Mutating an antibody Fv against an Actinomycetes toxin

The starting design was an antibody Fv directed at the toxin component of an Actinomycetes toxin-antitoxin system. All structures here are models, and every effect on binding is a computed judgment of the modelled interface, not a measurement.

Target sequence: MWHNNRVEVFESALKHGIDPEDSLYVVQHSLRSFLMREDPRKVLYLGFSSSGQALEVVTAETELFGEALIHSMPMRKRYQKLMEGGRNE

Starting design: VH: QVQLVQSGAEVKKPGASVKVSCKASGYTFTFAYINWVRQAPGQGLEWMGWILPSDGRTNYAQKVQGRVTMTADTSTSTAYMDLRSLRSDDTAVYYCARTDLYYDEDSGLKMDVWGQGTTVTVSS VL: DIVMTQTPLSLSVTPGQPASISCKSSQSLLDSEGDNDLYWYLQKPGQPPQLLIYEGSNRFSGVPDRFSGSGSGTDFTLKISRVEAEDVGIYYCMQDHTTPYTFGQGTKVEIK

Predicted structure:
């Protein structure tokens, strides 16, 4: 089990080979974030790691561990479309 | 259960405006976007645009650009489509449809849930 | 704009017989991840459209296995292995590869 000060890192967040520090960077500096659900609270973060890799990262608020990284992988095309919309008039 | 419920039928004169509402329930409103699709009598489906309720970002079809404004109220989980300068060829059934942002490694984006439709009639 | 062309525009089918609908796009719908940005909808009389197939070949939840989608790139097919009375309506293909999202003209399926 790997820990950063305030965030637990689950094995599921490691399975695509993304360094937990890169995942945490995106959580802290995301371009976009989305509340996915409550109970448990899950948030999707879209952004770039400090090295410029586009990532999609999911956190969950857990009873036992507080906030945890539960998923991280290279950003898929499906979410890249969300970075393009126009402004609301 | 995921549901989109739209406002009732409207009759308008050319040059007026119409605002159709789409109330969402049963899912996280901010973790999806809402498409608006219309269907003129006896015709096929025409996509008008989408709104992302989390921050109000929109993408409009060029045919309605400049005449349409799509908005969302996250406190009431309601999306709105406002169409201005109405013409008789805007007579149609207007649908809202959700594209869920499912977080699943294998799922694709899709318009999976549709509202019941709102008939807008534009006549002089 | 990507033009979506369906054939036939109308189809009359004996109950229990197969039906096949073609959809052709004016440009490839294959994305950089190898997925086809192609969808099939059924609009039953008096109802909003309902999703049948997403990304070319994936059945949406609750859709009977008599519906299948195939094809890639620009050429797609929806097949109904045995048409039932509840399958009556207008079938649309749709692309979300580029905006504006566009639909085919529709194929009306009737029971004869």
């Amino acid at each position: 089990m790997w820990h950063n000060n305030r965030v637990e890192v689950f094995e599921s967040a490691l399975k695509h080979g993304i360094d937990p520090e890169d995942s945490l960077y995106v959580v802290q500096h995301s371009l976009r974030s989305f509340l996915m659900r409550e109970d448990p609270r899950k948030v999707l973060y879209l952004g770039f790691s400090s090295s410029g890799q586009a990532l999609e990262v999911v956190t969950a608020e857990t009873e036992l561990f507080g906030e945890a990284l539960i998923h991280s992988m290279p950003m898929r095309k499906r979410y890249q479309k969300l970075m393009e919309g126009g402004r609301n008039e | 259960q995921v549901q989109l419920v739209q406002s009732g039928a409207e009759v308008k004169k050319p040059g007026a405006s119409v605002k159709v509402s789409c109330k969402a329930s049963g899912y996280t409103f901010t973790f999806a976007y809402i498409n608006w699709v219309r269907q003129a009598p006896g015709q096929g489906l025409e996509w008008m645009g989408w709104i992302l309720p989390s921050d109000g970002r929109t993408n409009y079809a060029q045919k309605v650009q400049g005449r349409v404004t799509m908005t969302a109220d996250t406190s009431t989980s309601t999306a709105y489509m406002d169409l201005r300068s109405l013409r008789s060829d805007d007579t149609a059934v207007y649908y809202c449809a959700r594209t869920d942002l499912y977080y699943d490694e294998d799922s694709g984006l899709k318009m999976d849930v549709w509202g019941q439709g709102t008939t807008v009639t534009v006549s002089s | 704009d990507i033009v979506m062309t369906q054939t036939p525009l109308s189809l009359s089918v004996t109950p229990g017989q197969p039906a096949s609908i073609s959809c052709k796009s004016s440009q490839s719908l294959l994305d950089s991840e190898g997925d086809n940005d192609l969808y099939w909808y059924l609009q039953k009389p008096g109802q909003p459209p309902q999703l049948l197939i997403y990304e070319g070949s994936n059945r949406f939840s609750g859709v009977p296995d008599r519906f299948s989608g195939s094809g890639s790139g620009t050429d797609f097919t929806l097949k109904i292995s045995r048409v039932e009375a509840e399958d009556v309506g207008i079938y649309y293909c749709m692309q979300d590869h580029t905006t504006p999202y566009t639909f085919g003209q529709g194929t009306k399926v009737e029971i004869k």

Residues are numbered sequentially along each chain, not by an antibody numbering scheme. VH CDR-H1 and CDR-H2 lay against target strand residues F34 and M36 and reached the tail at G85 and G86. CDR-H3 ran along target R76 to Y79, while VL aspartates paired with target K77 and K81. Each variant was made from, and compared with, the best design so far, called the parent sequence.

The first variant combined VH R57T with VL H97Y. R57, in CDR-H2, hydrogen-bonded to the target L82 backbone but sat near the like-charged target R32; H97, in CDR-L3, only grazed target K77. Predicted binding was essentially unchanged, and neither mutation was kept. T57 rested against target R32 and G86, and Y97 remained peripheral. Any relief from repulsion may have been offset by the lost hydrogen bond.

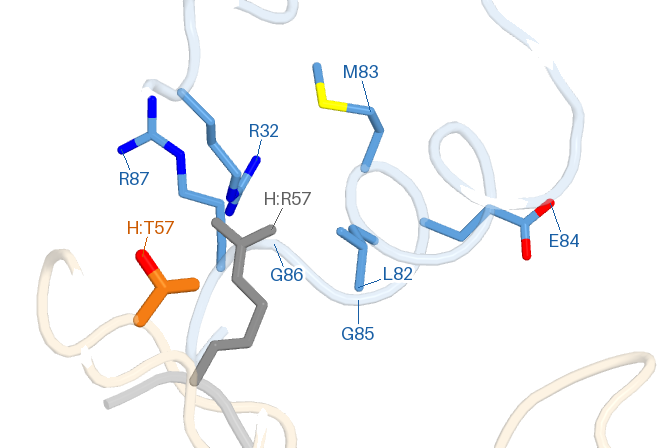
VH R57T near target R32 and L82 to R87, with the old side chain gray, the new one orange and target residues blue. In every panel, a dashed line is a polar contact in that particular model; the discussion ignores those that don't recur across predictions.

VH T28Q/D55L changed a CDR-H1 threonine that hydrogen-bonded to the target M36 backbone and a CDR-H2 aspartate that paired with target R32. The variant was predicted to bind about as tightly as the parent sequence, which stayed in place. Q28 touched target L35 and L55 touched target L82, apparently an even trade of polar bonds for packing.

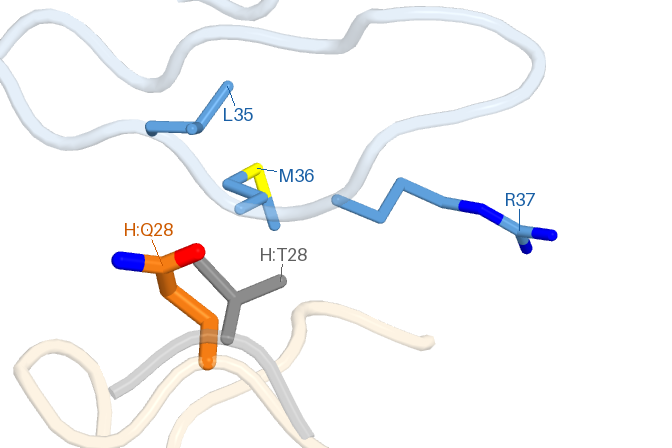
VH T28Q beside target L35, M36 and R37.

In VH T58K/L101F, the original T58 made a backbone hydrogen bond with target G86, and L101, in CDR-H3, lay against target F34 and L82. The pair was predicted to bind more weakly and was dropped. The model could not place this variant reliably, so its contacts offer no explanation.

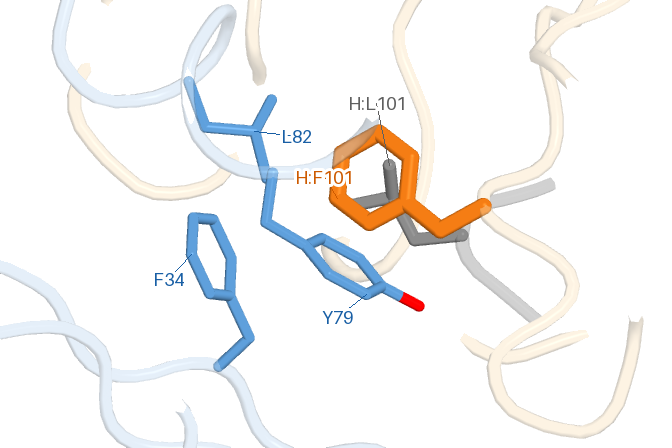
VH L101F with target F34, Y79 and L82.

VH L52F/T58Y altered two CDR-H2 residues: L52, which rested on target F34, and T58, with its backbone bond to target G86. This variant was predicted to bind more tightly and became the parent sequence. F52 spanned target F34 and L82, while Y58 lay against target N88. The rings probably covered more surface, though this variant alone could not divide the credit.

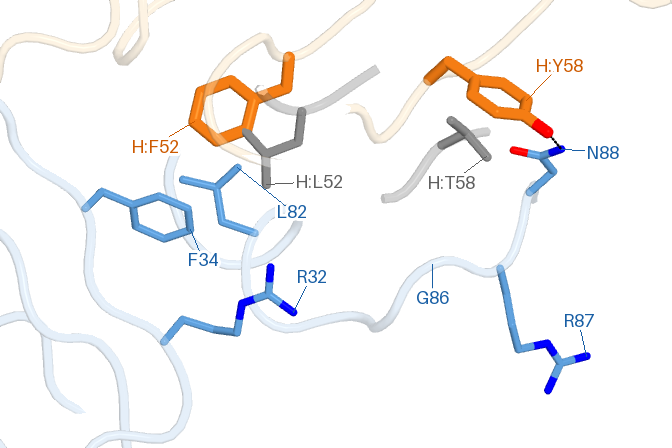
VH L52F/T58Y with target R32, F34, L82 and G86 to N88.

VH D104L replaced a CDR-H3 aspartate that had no consistent target contact in the parent sequence. Tighter binding was predicted, and the mutation was carried forward. L104 settled against target M36, V58 and H71, and its backbone hydrogen-bonded to target R76. Leucine likely suits this largely nonpolar patch, where burying a carboxylate would mean stripping away its water.

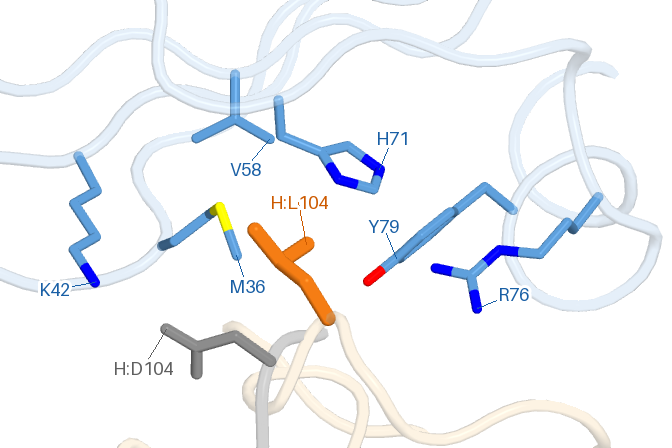
VH D104L with target M36, V58, H71 and R76.

Next came VH G56W/S107Q. G56, in CDR-H2, made a backbone hydrogen bond with target N88, and S107, in CDR-H3, brushed target R76 and R78. The variant was predicted to bind more weakly and was set aside. Q107 gained a backbone bond to target R78, but W56 found no lasting partner. Glycine may permit a loop shape that tryptophan resists, although neither mutation was tested alone.

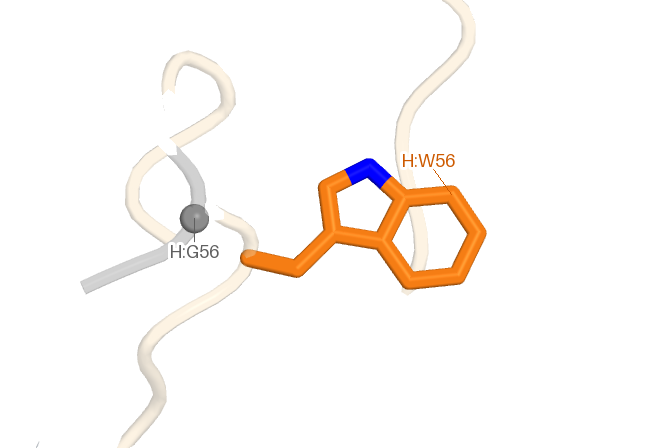
VH G56W, with no target residue close enough to be drawn.

VH F52A/Y102D replaced the ring spanning target F34 and L82, along with a CDR-H3 tyrosine that contacted target M36, R37 and K42. The prediction was weaker binding, so the parent sequence stood. A52 no longer held contact with the target, and D102 made only backbone bonds to target R78 and Y79. These probably could not replace the packing of two rings.

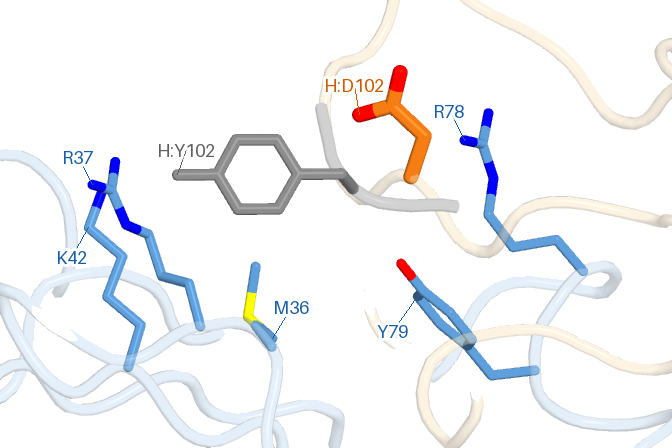
VH Y102D with target M36, R37, K42, R78 and Y79.

VH Y58T restored the original threonine where tyrosine now lay along target G86, R87 and N88 and made a backbone bond with G86. This single mutation was predicted to bind much more weakly and was discarded. T58 scarcely reached target N88, suggesting that the ring helped hold the target's tail.

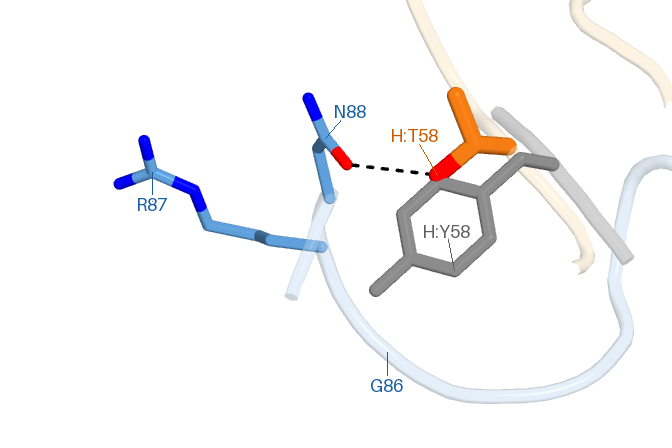
VH Y58T beside target G86, R87 and N88.

VH S54N/R57S changed CDR-H2 again. S54 only skimmed target F34, while R57 hydrogen-bonded to the backbone of target L82 and E84 but sat near target R32 and R87. Predicted to bind more tightly, the pair became the parent sequence. N54 packed against target F34 and hydrogen-bonded to the L35 backbone. S57 hydrogen-bonded to target R32, which also regained its salt bridge with VH D55. Less repulsion and new polar bonds may both have helped, but the earlier neutral result with R57T cautions against crediting charge removal alone.

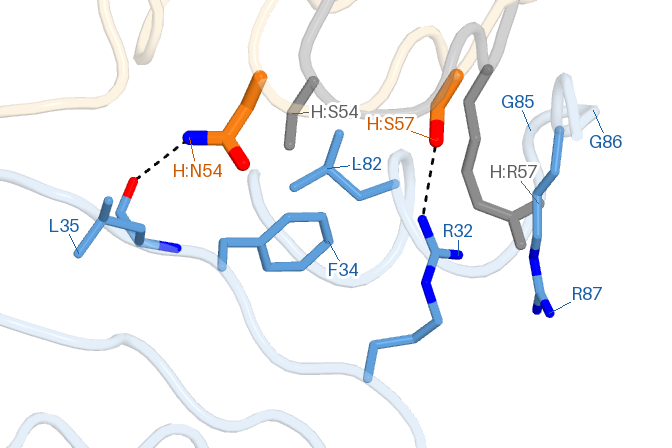
VH S54N/R57S with target R32, F34, L35 and L82.

VH Y33L/Y58T replaced two tyrosines. Y33, in CDR-H1, touched target L82 and hydrogen-bonded to the R78 backbone, and Y58 lined the target's tail. The variant was predicted to bind more weakly and was not kept. L33 hardly reached target L82, and T58 retained only the backbone bond to target G86. Either loss could have contributed.

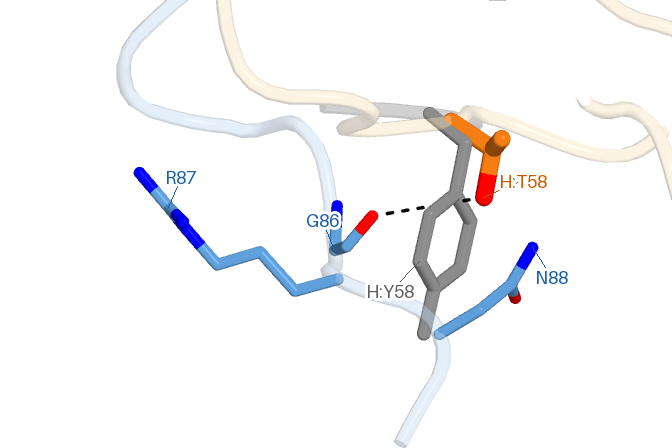
VH Y58T with target G86, R87 and N88.

VH Y102Q changed a tyrosine that now rested only on target M36. Weaker binding was predicted, leaving the parent sequence unchanged. Q102 made only marginal contact with that methionine, whose nonpolar side chain probably favors a ring over an amide.

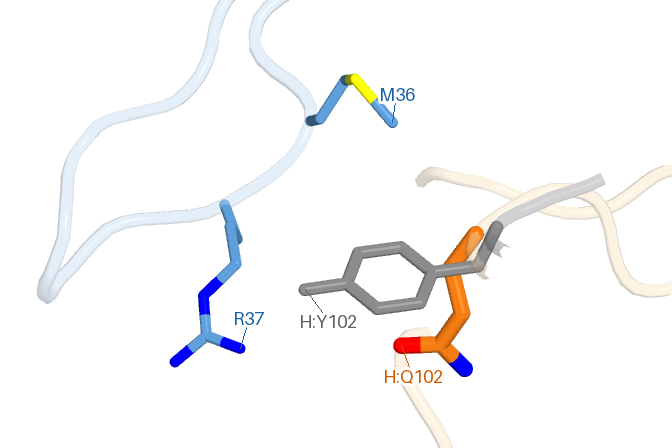
VH Y102Q beside target M36 and R37.

VH Y102Q/L109V repeated that mutation and shortened a CDR-H3 leucine lying across target K77, R78 and K81. The pair was predicted to bind much more weakly and was dropped. V109 reached only target R78, and VL E33 and D96 lost hydrogen bonds to the target. Since the decline exceeded that of Y102Q alone, leucine's reach along the carbon stems of these basic residues likely mattered.

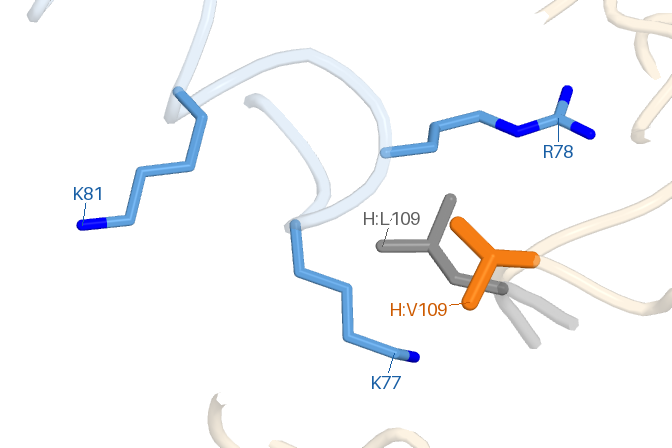
VH L109V with target K77, R78 and K81.

VH Y58T was then tried alone in the current parent sequence, where Y58 still covered target G86 to N88. It was predicted to bind more weakly and was not adopted. T58 hydrogen-bonded to the target G86 backbone but lost the packing, again pointing to the ring's value. The similar outcome for Y33L/Y58T left the effect of Y33L unresolved.

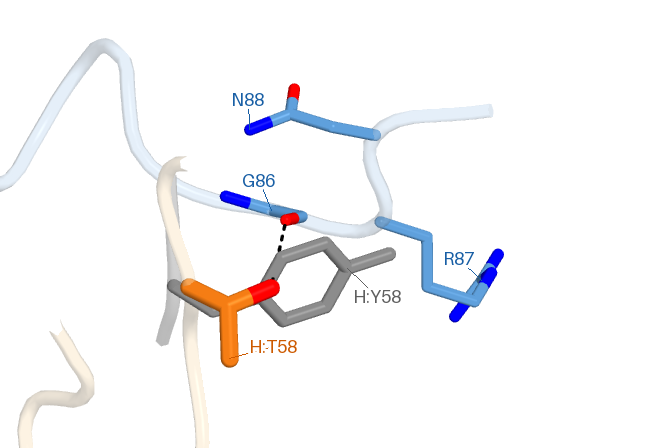
VH Y58T near target G86, R87 and N88.

VH N54D/Y58K put charges in place of the asparagine bonded to the target L35 backbone and the tyrosine along the tail. The model predicted much weaker binding, and both mutations were discarded. D54 paired with target R32 and still touched F34, but lost the L35 bond, while K58 made no stable contact. Losing the ring and placing a positive charge near target R87 may have outweighed the new salt bridge.

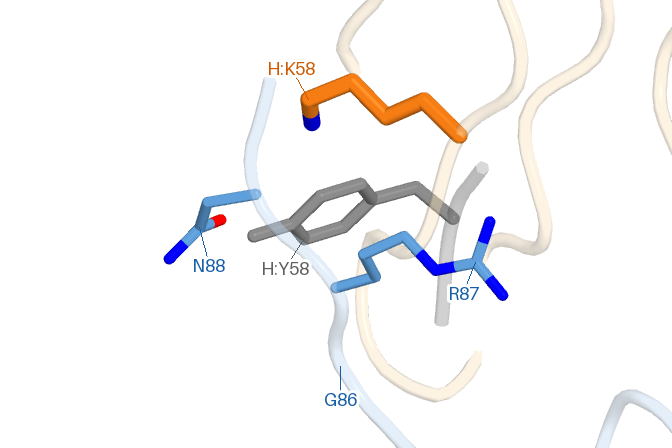
VH Y58K with target G86, R87 and N88.

VH F52L returned leucine to the position spanning target F34 and L82. The variant was predicted to bind much more weakly, so phenylalanine stayed. L52 touched the same two residues, and the contacts do not explain so large a change. The broader ring may simply have fitted more closely.

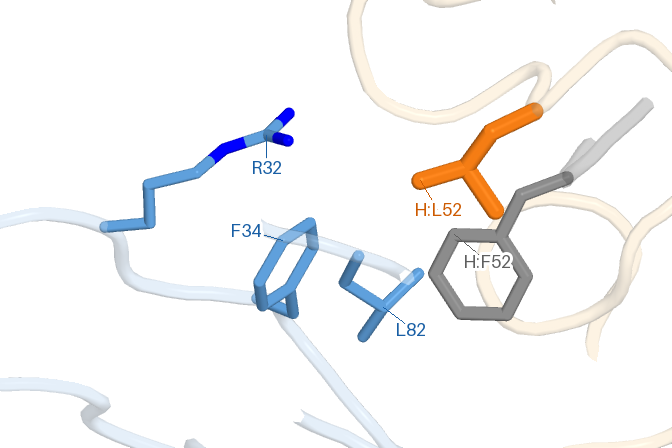
VH F52L with target R32, F34 and L82.

VH Y33L/L104D changed the tyrosine contacting target R78 and L82 and the leucine on target M36, V58 and H71. It was predicted to bind more weakly and was set aside. L33 only grazed target L82, and D104 lost its hold on the patch. This agreed with the earlier gain from D104L, though Y33L may have shared the cost.

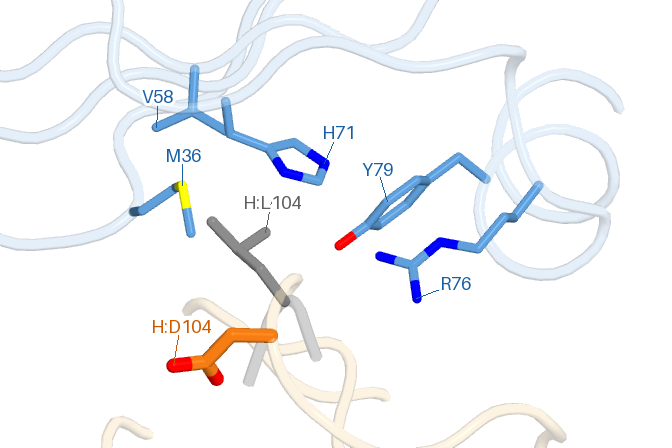
VH L104D with target M36, V58, H71, R76 and Y79.

The best design overall carried VH L52F/S54N/R57S/T58Y/D104L, with VL unchanged. It was predicted to bind much more tightly than the starting design, and its interface was modelled with confidence.

Final design: VH: QVQLVQSGAEVKKPGASVKVSCKASGYTFTFAYINWVRQAPGQGLEWMGWIFPNDGSYNYAQKVQGRVTMTADTSTSTAYMDLRSLRSDDTAVYYCARTDLYYLEDSGLKMDVWGQGTTVTVSS VL: DIVMTQTPLSLSVTPGQPASISCKSSQSLLDSEGDNDLYWYLQKPGQPPQLLIYEGSNRFSGVPDRFSGSGSGTDFTLKISRVEAEDVGIYYCMQDHTTPYTFGQGTKVEIK

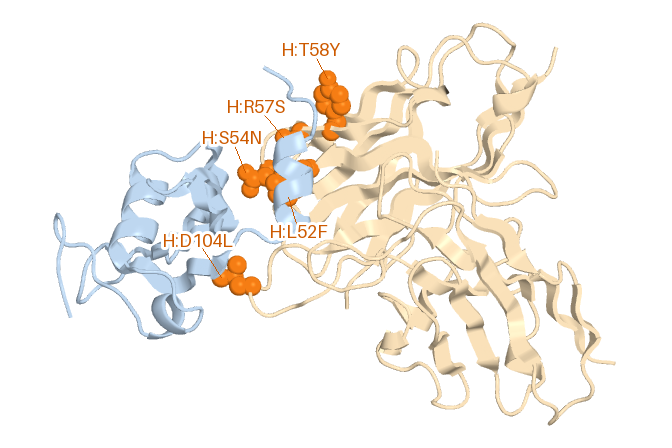
The final complex, with the target pale blue, the binder pale orange and side chains that differ from the start as orange spheres.

Against this target, the predictions favor aromatic and nonpolar side chains at a few VH positions. Single mutations supported phenylalanine at 52 for target F34 and L82, tyrosine at 58 for the tail, tyrosine at 102 for target M36, and leucine at 104 for target M36, V58 and H71. Leucine at VH 109 also appeared useful across target K77, R78 and K81. Small, neutral, polar residues at VH 54 and 57 were favored as a pair, bonding to target L35 and R32. The acidic VL residues around target K77 remained in the interface but were never varied. The predictions argue against shrinking the rings at VH 52 and 58, a polar replacement at 102 or aspartate at 104, and, less certainly, against lysine at 58 or bulk at 56.